# Lecture Notes: A Nanobody on a Ubiquitin-Like Domain

Target, a ubiquitin-like domain-containing protein from Streblomastix strix: MKALNLGVKVNQRQTQFNLLVVQNMEVKYLRTRIAAQLDASPDQIYLTFQKKEVSDKNRDGQDNTLLDYNIRGNCWVQAQVVEAEGLKL

Starting binder, a nanobody (VHH) of 119 residues: QVQLQESGGGLVQAGGSLRLSCAASGSTDSILAIGWYRQAPGKLRELVAAITSSGGTNYADSVKGRFTISRDNAKNTVYLQMNSLKAEDTAVYYCNALVVIGGRGFDYWGQGTQVTVSS

Folding the sequences together gives this model.
């Protein structure tokens, strides 16, 4: 099993950081770790990789892993935080 | 449950060296990887270096060629050798243990050790 240095780019804040992950890690736990880093809840974190939404579960209700999205070392996922005060018009 | 204790921080002149230690105790057989993160004031905590139970290593681009991570399995201790230190390396350095069970990730953190690089 290989540990990966995964880049996370936070679109709204023009900031970035790296996390240690493994390919068999479930997406929901990656989302939780990103949320903790950003002092947000996991429900506030919208993730994409290569312009595709990274979801916790597939159509059959099974948990997705980083490997299911082909997320490997030396790559970047994009994160967007839905603000806690979410503005509506 | 895993406990981590960092040591080896301090004040050092630019161009100097320090060696940080991260001693692990508790359920250490479950650890897949140990990483060093750092956090400077007003910045996000960033991964600096990591080593897996199989010995694979990773480094942030900002420290490649200057920092070396290593592991002594008999002592359950991971080291970060920091050479050619720069003012921008000033931060609190945290040890992190990554445990993955059934695809679930668990992080255990040390309390941190301050590294201050003076010019």
């Amino acid at each position: 099993m290989k540990a990966l240095n995964l880049g996370v780019k936070v679109n709204q804040r023009q900031t970035q950081f790296n996390l240690l992950v493994v390919q068999n890690m479930e997406v929901k736990y990656l989302r939780t770790r990103i949320a903790a880093q950003l002092d947000a809840s996991p429900d506030q974190i919208y993730l994409t990789f290569q312009k595709k939404e990274v979801s916790d579960k597939n159509r059959d209700g099974q948990d997705n892993t980083l490997l299911d999205y082909n997320i490997r070392g030396n790559c970047w996922v994009q994160a967007q935080v839905v603000e806690a005060e979410g503005l509506k018009l | 449950q895993v406990q981590l204790q960092e040591s080896g921080g301090g004040l050092v002149q630019a161009g100097g060296s320090l060696r940080l230690s991260c001693a692990a105790s508790g359920s250490t057989d479950s650890i897949l990887a140990i990483g060093w993160y750092r956090q400077a004031p007003g910045k996000l905590r960033e991964l600096v270096a990591a080593i897996t139970s199989s010995g694979g290593t990773n480094y942030a681009d900002s420290v490649k060629g200057r920092f070396t991570i290593s592991r002594d399995n008999a002592k359950n201790t991971v080291y970060l050798q920091m050479n050619s230190l720069k003012a921008e390396d000033t931060a609190v350095y945290y040890c992190n243990a990554l445990v993955v069970i059934g695809g679930r990730g668990f992080d255990y953190w040390g309390q941190g050790t301050q590294v201050t690089v003076s010019s």

## The site and the starting interface

Both chains are numbered sequentially from their first residue, so the nanobody numbers do not follow an antibody scheme. Every structure and every outcome below was computed, not measured: complexes were predicted, then judged at the binding interface. Whether any of these designs really binds is unknown.

The target site combines three surfaces. Strand residues N5 and F17 to V21 give a largely hydrophobic face. Loop residues M1, A3, V22, N24, M25 and E26 border it, with E26 adding a negative charge. The helix contributes Y29, R33, Q37 and L38, with R33 adding a positive one.

In the starting model, binder CDR1 placed L32 on target M1 and A33 on L20. In CDR2, A50 lay on L20, T52 on A3 and N58 on N5. The framework supplied Y37, L44, R45 and L47, which met L20, F17, Q37 and the N5/N18/L20 patch respectively. CDR3 covered the rest: L98 sat on L20, V21 and M25, V100 on V22, G103 paired backbone to backbone with E26, R104 met Y29, and D107 formed a salt bridge with R33. This design was the first running best.

## The CDR3 loop

The first candidate combined V100Y and G105I. V100 had rested on target V22, while G105 made only slight contact with M25 and Y29. The pair was expected to leave affinity about where it was, so the starting design stayed the running best. Y100 now lay against M1 instead of V22, I105 reached V22 and M25, and binder Y37 gained L19, but G103 lost its backbone bond to E26. The added hydrophobic surface was probably offset by that lost bond.

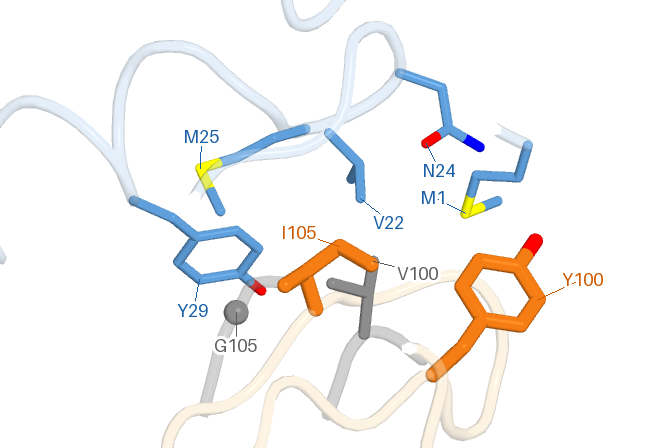
V100Y and G105I near target M1, V22, N24, M25 and Y29, with old side chains in gray, new ones in orange and target residues in blue. Each close-up shows one of several predicted models, with close polar atoms joined by dashes; the description keeps to bonds found in a majority of the models.

Next came G102S, a small polar side chain at a position that only grazed target E26. The candidate ranked level with the running best, which was kept. S102 still only grazed E26, so the interface offered little reason for a change.

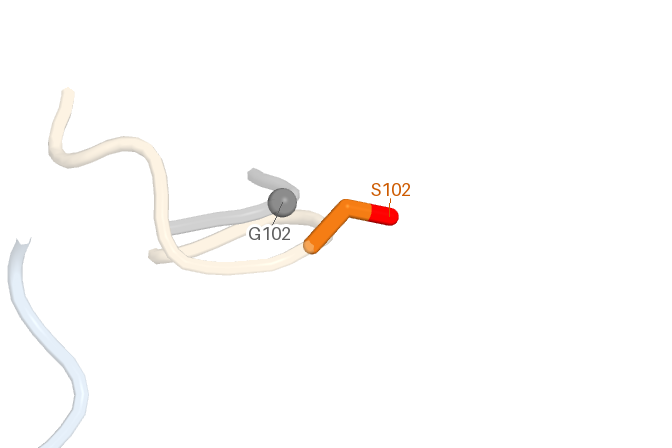
G102S, with no target residue close enough to be drawn.

The third candidate carried D107N. D107 had held a salt bridge with target R33, and asparagine is similar in size but uncharged. It was expected to be a weaker binder, and the starting design was retained. The model gave no dependable placement for N107, so its contacts cannot be read; loss of the charge pairing is a plausible cause.

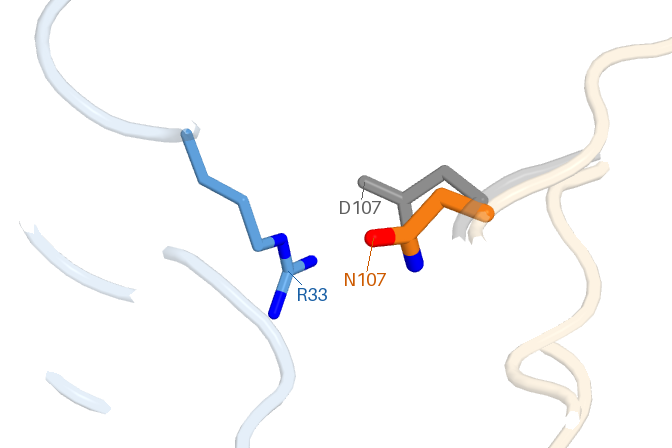
D107N laid onto the earlier design's pose, near target R33.

## CDR1, CDR2 and the ends of CDR3

A33V took the work to CDR1, where A33 had sat on target L20. The substitution added a little hydrophobic bulk. It was expected to hurt, and the running best did not change. No trustworthy pose emerged for V33, so the contacts do not explain the result.

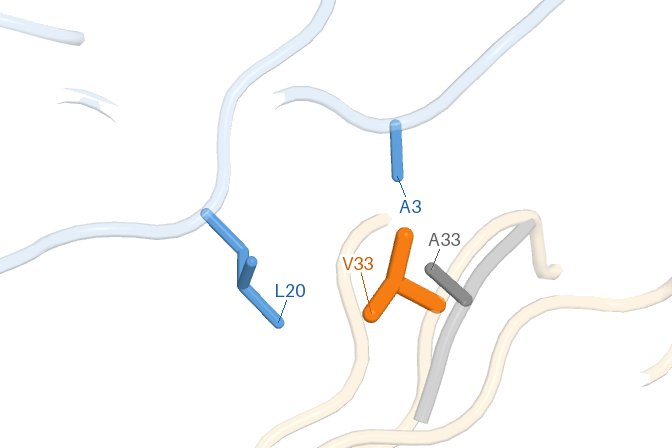
A33V near target A3 and L20.

Another candidate joined L98M to D107Y. L98 had packed against target L20, V21 and M25, and D107 had paired with R33. Together they brought a predicted loss, and the starting design remained in place. Neither new residue was placed reliably. Tyrosine cannot replace the charge of aspartate opposite R33, which may have contributed, but the two effects cannot be separated.

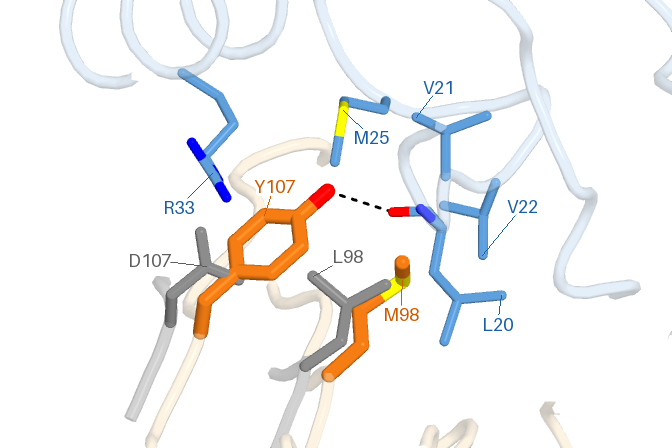
L98M and D107Y near target L20, V21, V22, M25 and R33.

T52W and R104W then put two tryptophans into one candidate. T52 had touched target A3, while R104 had both packed on and hydrogen-bonded to Y29. This version ranked worse and was not carried forward. With no reliable pose there are no new contacts to compare; two such large side chains may simply have been hard to fit.

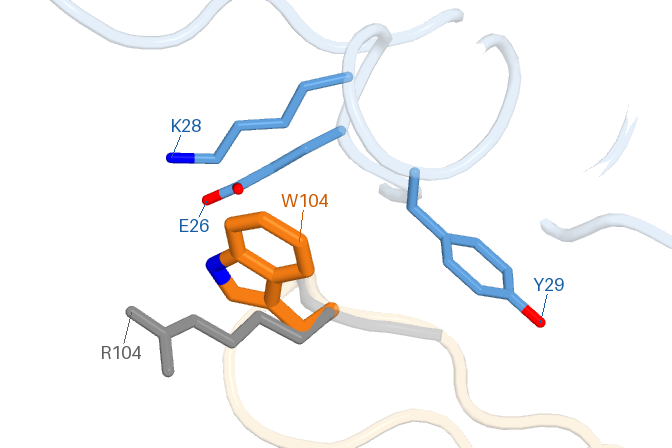
R104W near target E26, K28 and Y29.

A33L and G103H were tried together. A33 had rested on target L20, and G103 had offered only its backbone, paired with that of E26. The candidate was predicted to bind about as well as the running best, which stood. L33 kept L20. H103 kept the backbone pairing, packed on N24 and E26, and used its side chain to hydrogen-bond the backbone of N24. Binder L44 also gained L38, and F106 gained Y29. Against this, A50 lost L20, and L98 lost L20 and V21, so gains in the loop were probably paid for at the strand.

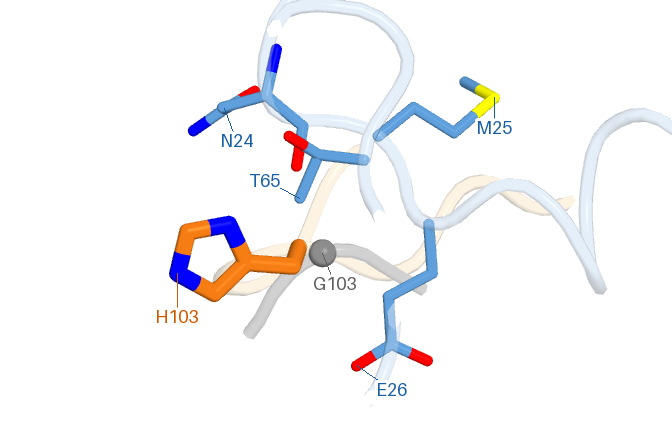
G103H near target N24, M25, E26 and T65.

## CDR2 and the E26 side of CDR3

Y59R replaced an aromatic residue that only brushed target N5 with a long, positively charged one. No change in affinity was expected, and the starting design was kept. R59 found no steady partner on the target, although binder L44 gained contact with L38. A position this marginal probably has little influence either way.

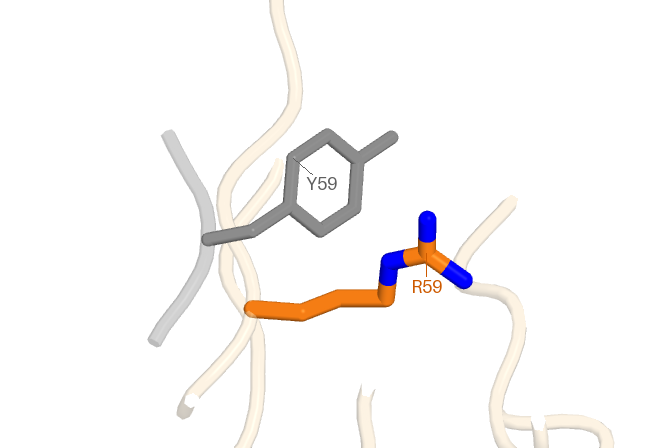
Y59R, with no target residue close enough to be drawn.

S54G removed a small polar side chain that had made slight contact with target M1. The candidate came out even with the running best, which again stayed. G54 had no steady contact, while binder L32 picked up V22. So little was lost at position 54 that a level result is unsurprising.

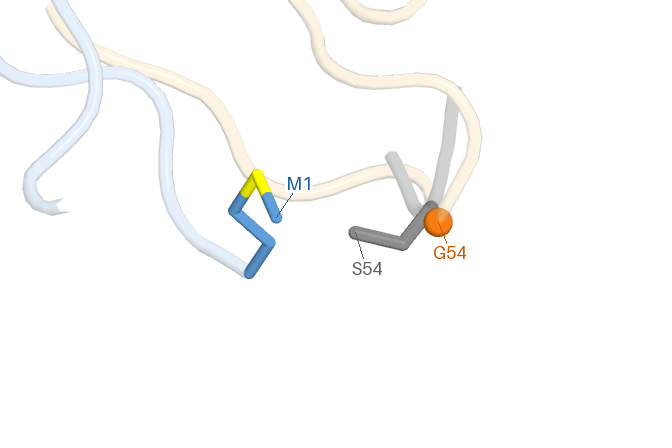
S54G near target M1.

G103R changed position 103 by itself. G103 had contributed a backbone pairing with target E26 and no side chain. The substitution was expected to enhance affinity by a large margin, and it became the new running best. R103 kept the backbone pairing, packed on N24 and E26, and added a salt bridge with E26. Binder F106 gained Y29, while R45 lost its backbone bond to Q37. The likely reason is charge: a positive side chain now faced a negative one.

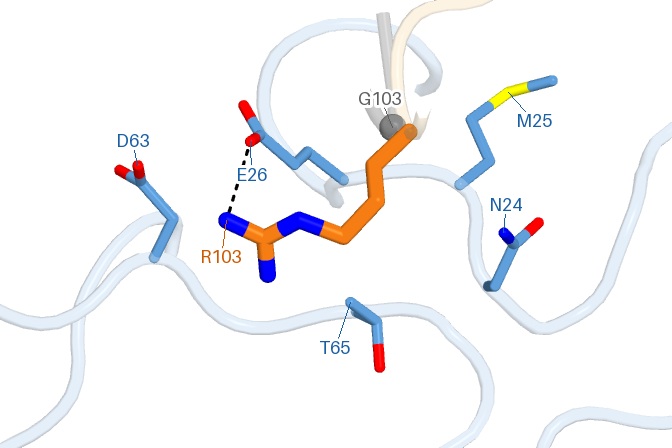
G103R near target N24, M25, E26, D63 and T65.

On that background, N58K was paired with L98M. N58 now only grazed target N5, and L98 packed on L20 and V21. The predicted affinity hardly moved, so the G103R design was retained. K58 packed on L20 and its side chain hydrogen-bonded the backbone of A3, while M98 held L20 and V21 and added R33. The contacts do not explain why these additions brought no gain.

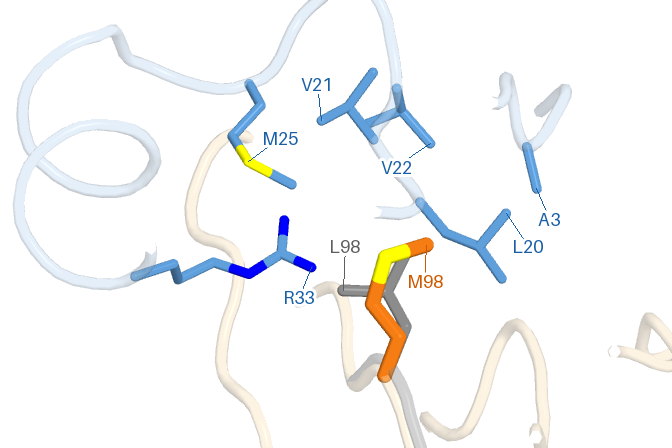
L98M near target A3, L20, V21, V22, M25 and R33.

L98M returned alongside R103L. L98 still covered target L20 and V21; R103 held the salt bridge, the backbone pairing and the packing at N24 and E26. The candidate was expected to be a much weaker binder, and the G103R design remained the running best. Neither residue had a dependable pose. Leucine has no charge to offer E26, which may account for part of the loss, though the pairing leaves each share unknown.

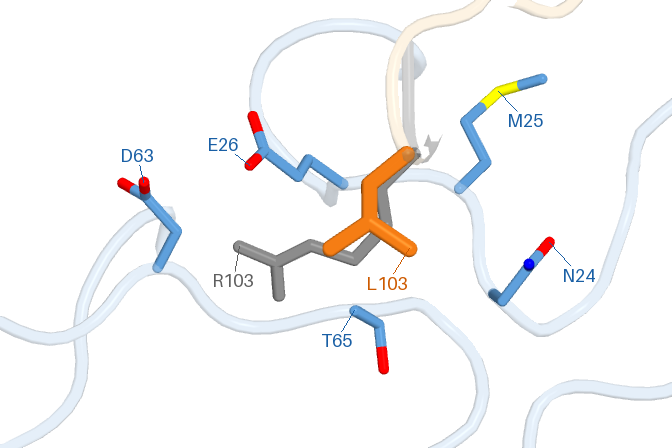
R103L near target N24, M25, E26, D63 and T65.

## CDR3 across strand, loop and helix

L98F was tested alone. L98 had packed on target L20 and V21, and phenylalanine put a larger, aromatic side chain there. A large predicted gain followed, and the design with F98 and R103 became the running best. F98 kept L20 and V21 and added M25 and R33. Its broader hydrophobic surface probably covered more of the site.

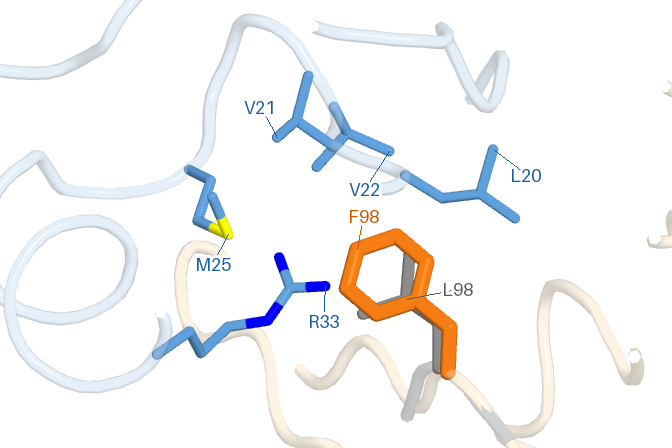
L98F near target L20, V21, V22, M25 and R33.

F98W enlarged the ring system further, at a residue touching target L20, V21, M25 and R33. The candidate ranked worse, and F98 was kept. W98 held all four contacts and added V22, yet its neighbours suffered: L44 lost F17, L47 lost N18 and V100 lost V22. The extra size probably pushed surrounding parts of the binder away.

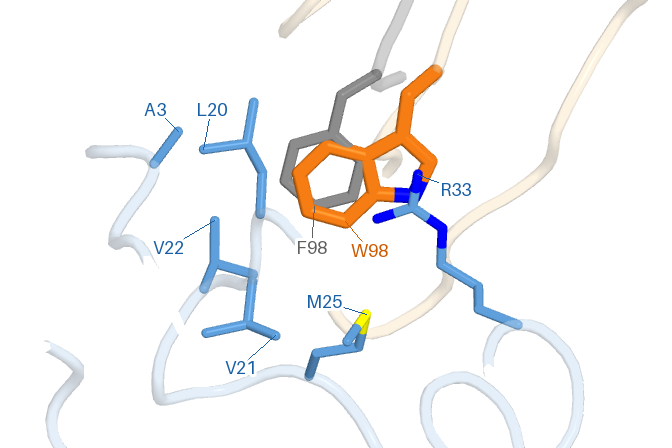
F98W near target A3, L20, V21, V22, M25 and R33.

G105A and D107N were then combined. G105 had made slight contact with target M25, Y29 and R33, while D107 packed on R33 and formed a salt bridge with it. This pair was expected to help, and the design carrying both became the running best. A105 packed on M25, and N107 still packed on R33 without the salt bridge. F98 gained A3 but lost M25 and R33, the backbone of G102 gained a hydrogen bond to N24, and L44 lost F17. Alanine's small hydrophobic contact may have helped, but the gain belongs to the pair. D107N alone had ranked worse in the starting design, so its effect may depend on its surroundings.

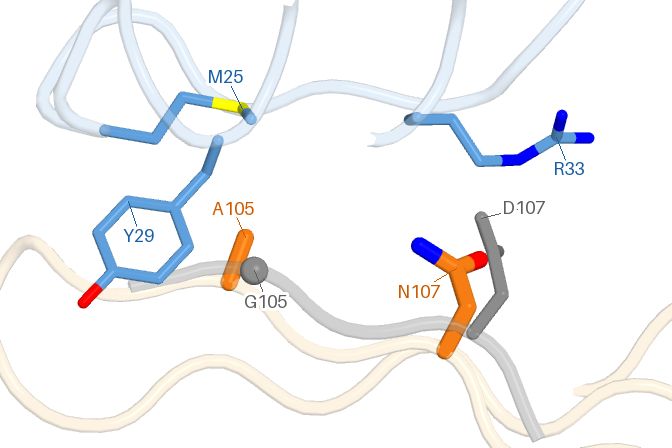
G105A and D107N near target M25, Y29 and R33.

F98M revisited position 98, where F98 now touched target A3, L20 and V21. The substitution was predicted to reduce affinity greatly, and F98 stayed. M98 held L20 and V21 but not A3, which T52 contacted instead. L44 lost L38, and R103 lost both N24 and its salt bridge with E26. Methionine lacks the aromatic ring, which may have left the loop less well supported.

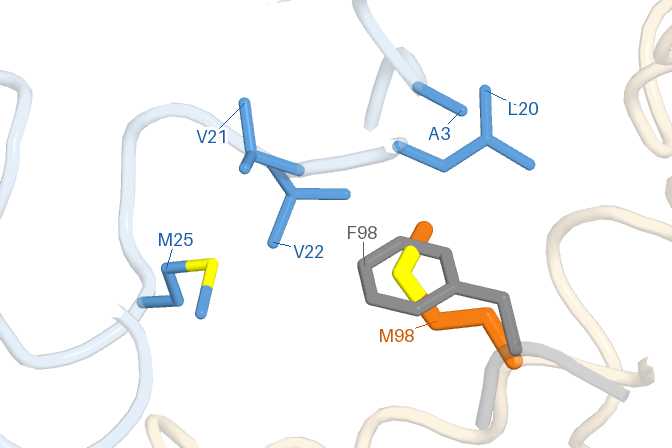
F98M near target A3, L20, V21, V22 and M25.

F98L restored the original leucine in the newer background, replacing the same contacts with A3, L20 and V21. It ranked far worse, and the running best held. L98 touched L20, V21 and V22, but the whole pose shifted. Binder Y37 gained a hydrogen bond to N5, and L47 gained L4 and N5, while L32 lost M1, L44 lost L38 and R45 lost its backbone bond to Q37. The smaller, non-aromatic side chain probably filled the site less well.

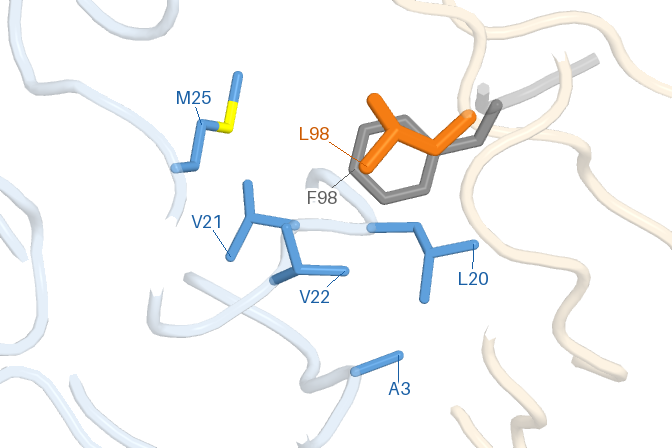
F98L near target A3, L20, V21, V22 and M25.

R103K and N107R were made together. R103 had its salt bridge, backbone pairing and packing at target N24 and E26, and N107 packed on R33. A large predicted loss resulted, and the running best was unchanged. Neither residue was placed with confidence. Arginine at 107 would bring a positive charge towards the positive R33, a possible cause, but the share due to R103K is unknown.

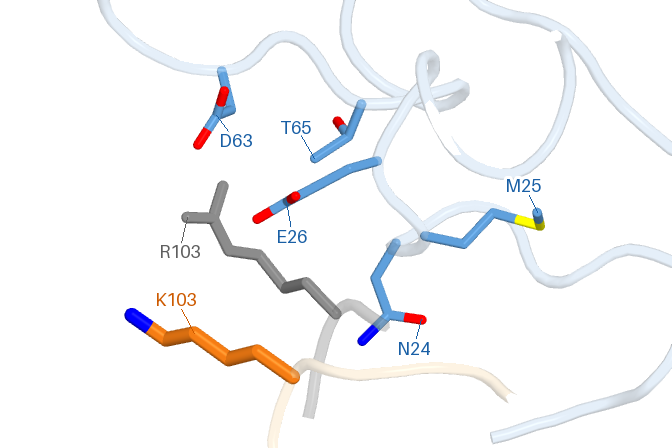
R103K laid onto the earlier design's pose, near target N24, M25, E26, D63 and T65.

## The overall best

The strongest predicted binder was the starting nanobody with L98F, G103R, G105A and D107N, expected to be far better than the start.

Final binder: QVQLQESGGGLVQAGGSLRLSCAASGSTDSILAIGWYRQAPGKLRELVAAITSSGGTNYADSVKGRFTISRDNAKNTVYLQMNSLKAEDTAVYYCNAFVVIGRRAFNYWGQGTQVTVSS

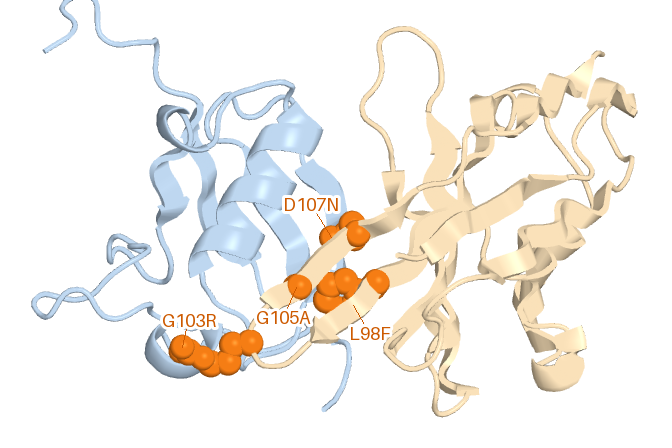
The whole final complex, with the target in pale blue, the binder in pale orange and the side chains that differ from the start as orange spheres.

## What this target wants from a binder

The predictions favored a CDR3 that covered strand, loop and helix at once. Position 98 faced the hydrophobic patch around L20 and V21, and there they favored phenylalanine: leucine and methionine ranked far behind it, and the bulkier tryptophan also lost ground. Position 103 faced E26 and favored arginine, whose charge suited that residue. Leucine and lysine there appeared only in candidates that ranked far worse, each alongside another substitution, so their own costs are uncertain.

Positions 105 and 107 favored alanine and asparagine as a pair, beside M25 and R33. Asparagine alone had ranked worse in the starting design, so it is not a general improvement. Arginine at 107 is best treated with caution, given the positive R33 nearby.

Around this core, the final model kept L32 on M1, V100 on M1 and V22, L44 on T15 and L38, and R104 and F106 on Y29. These are sensible contacts to preserve, though most were never tested alone. Valine at 33 was predicted to hurt, and the paired tryptophans at 52 and 104 also ranked worse. Changes at 54, 59 and 102, which barely met the target, made little predicted difference. The predictions favored spending effort on an aromatic residue over the strand and a positive charge at E26, while protecting the neighbouring contacts from excess bulk.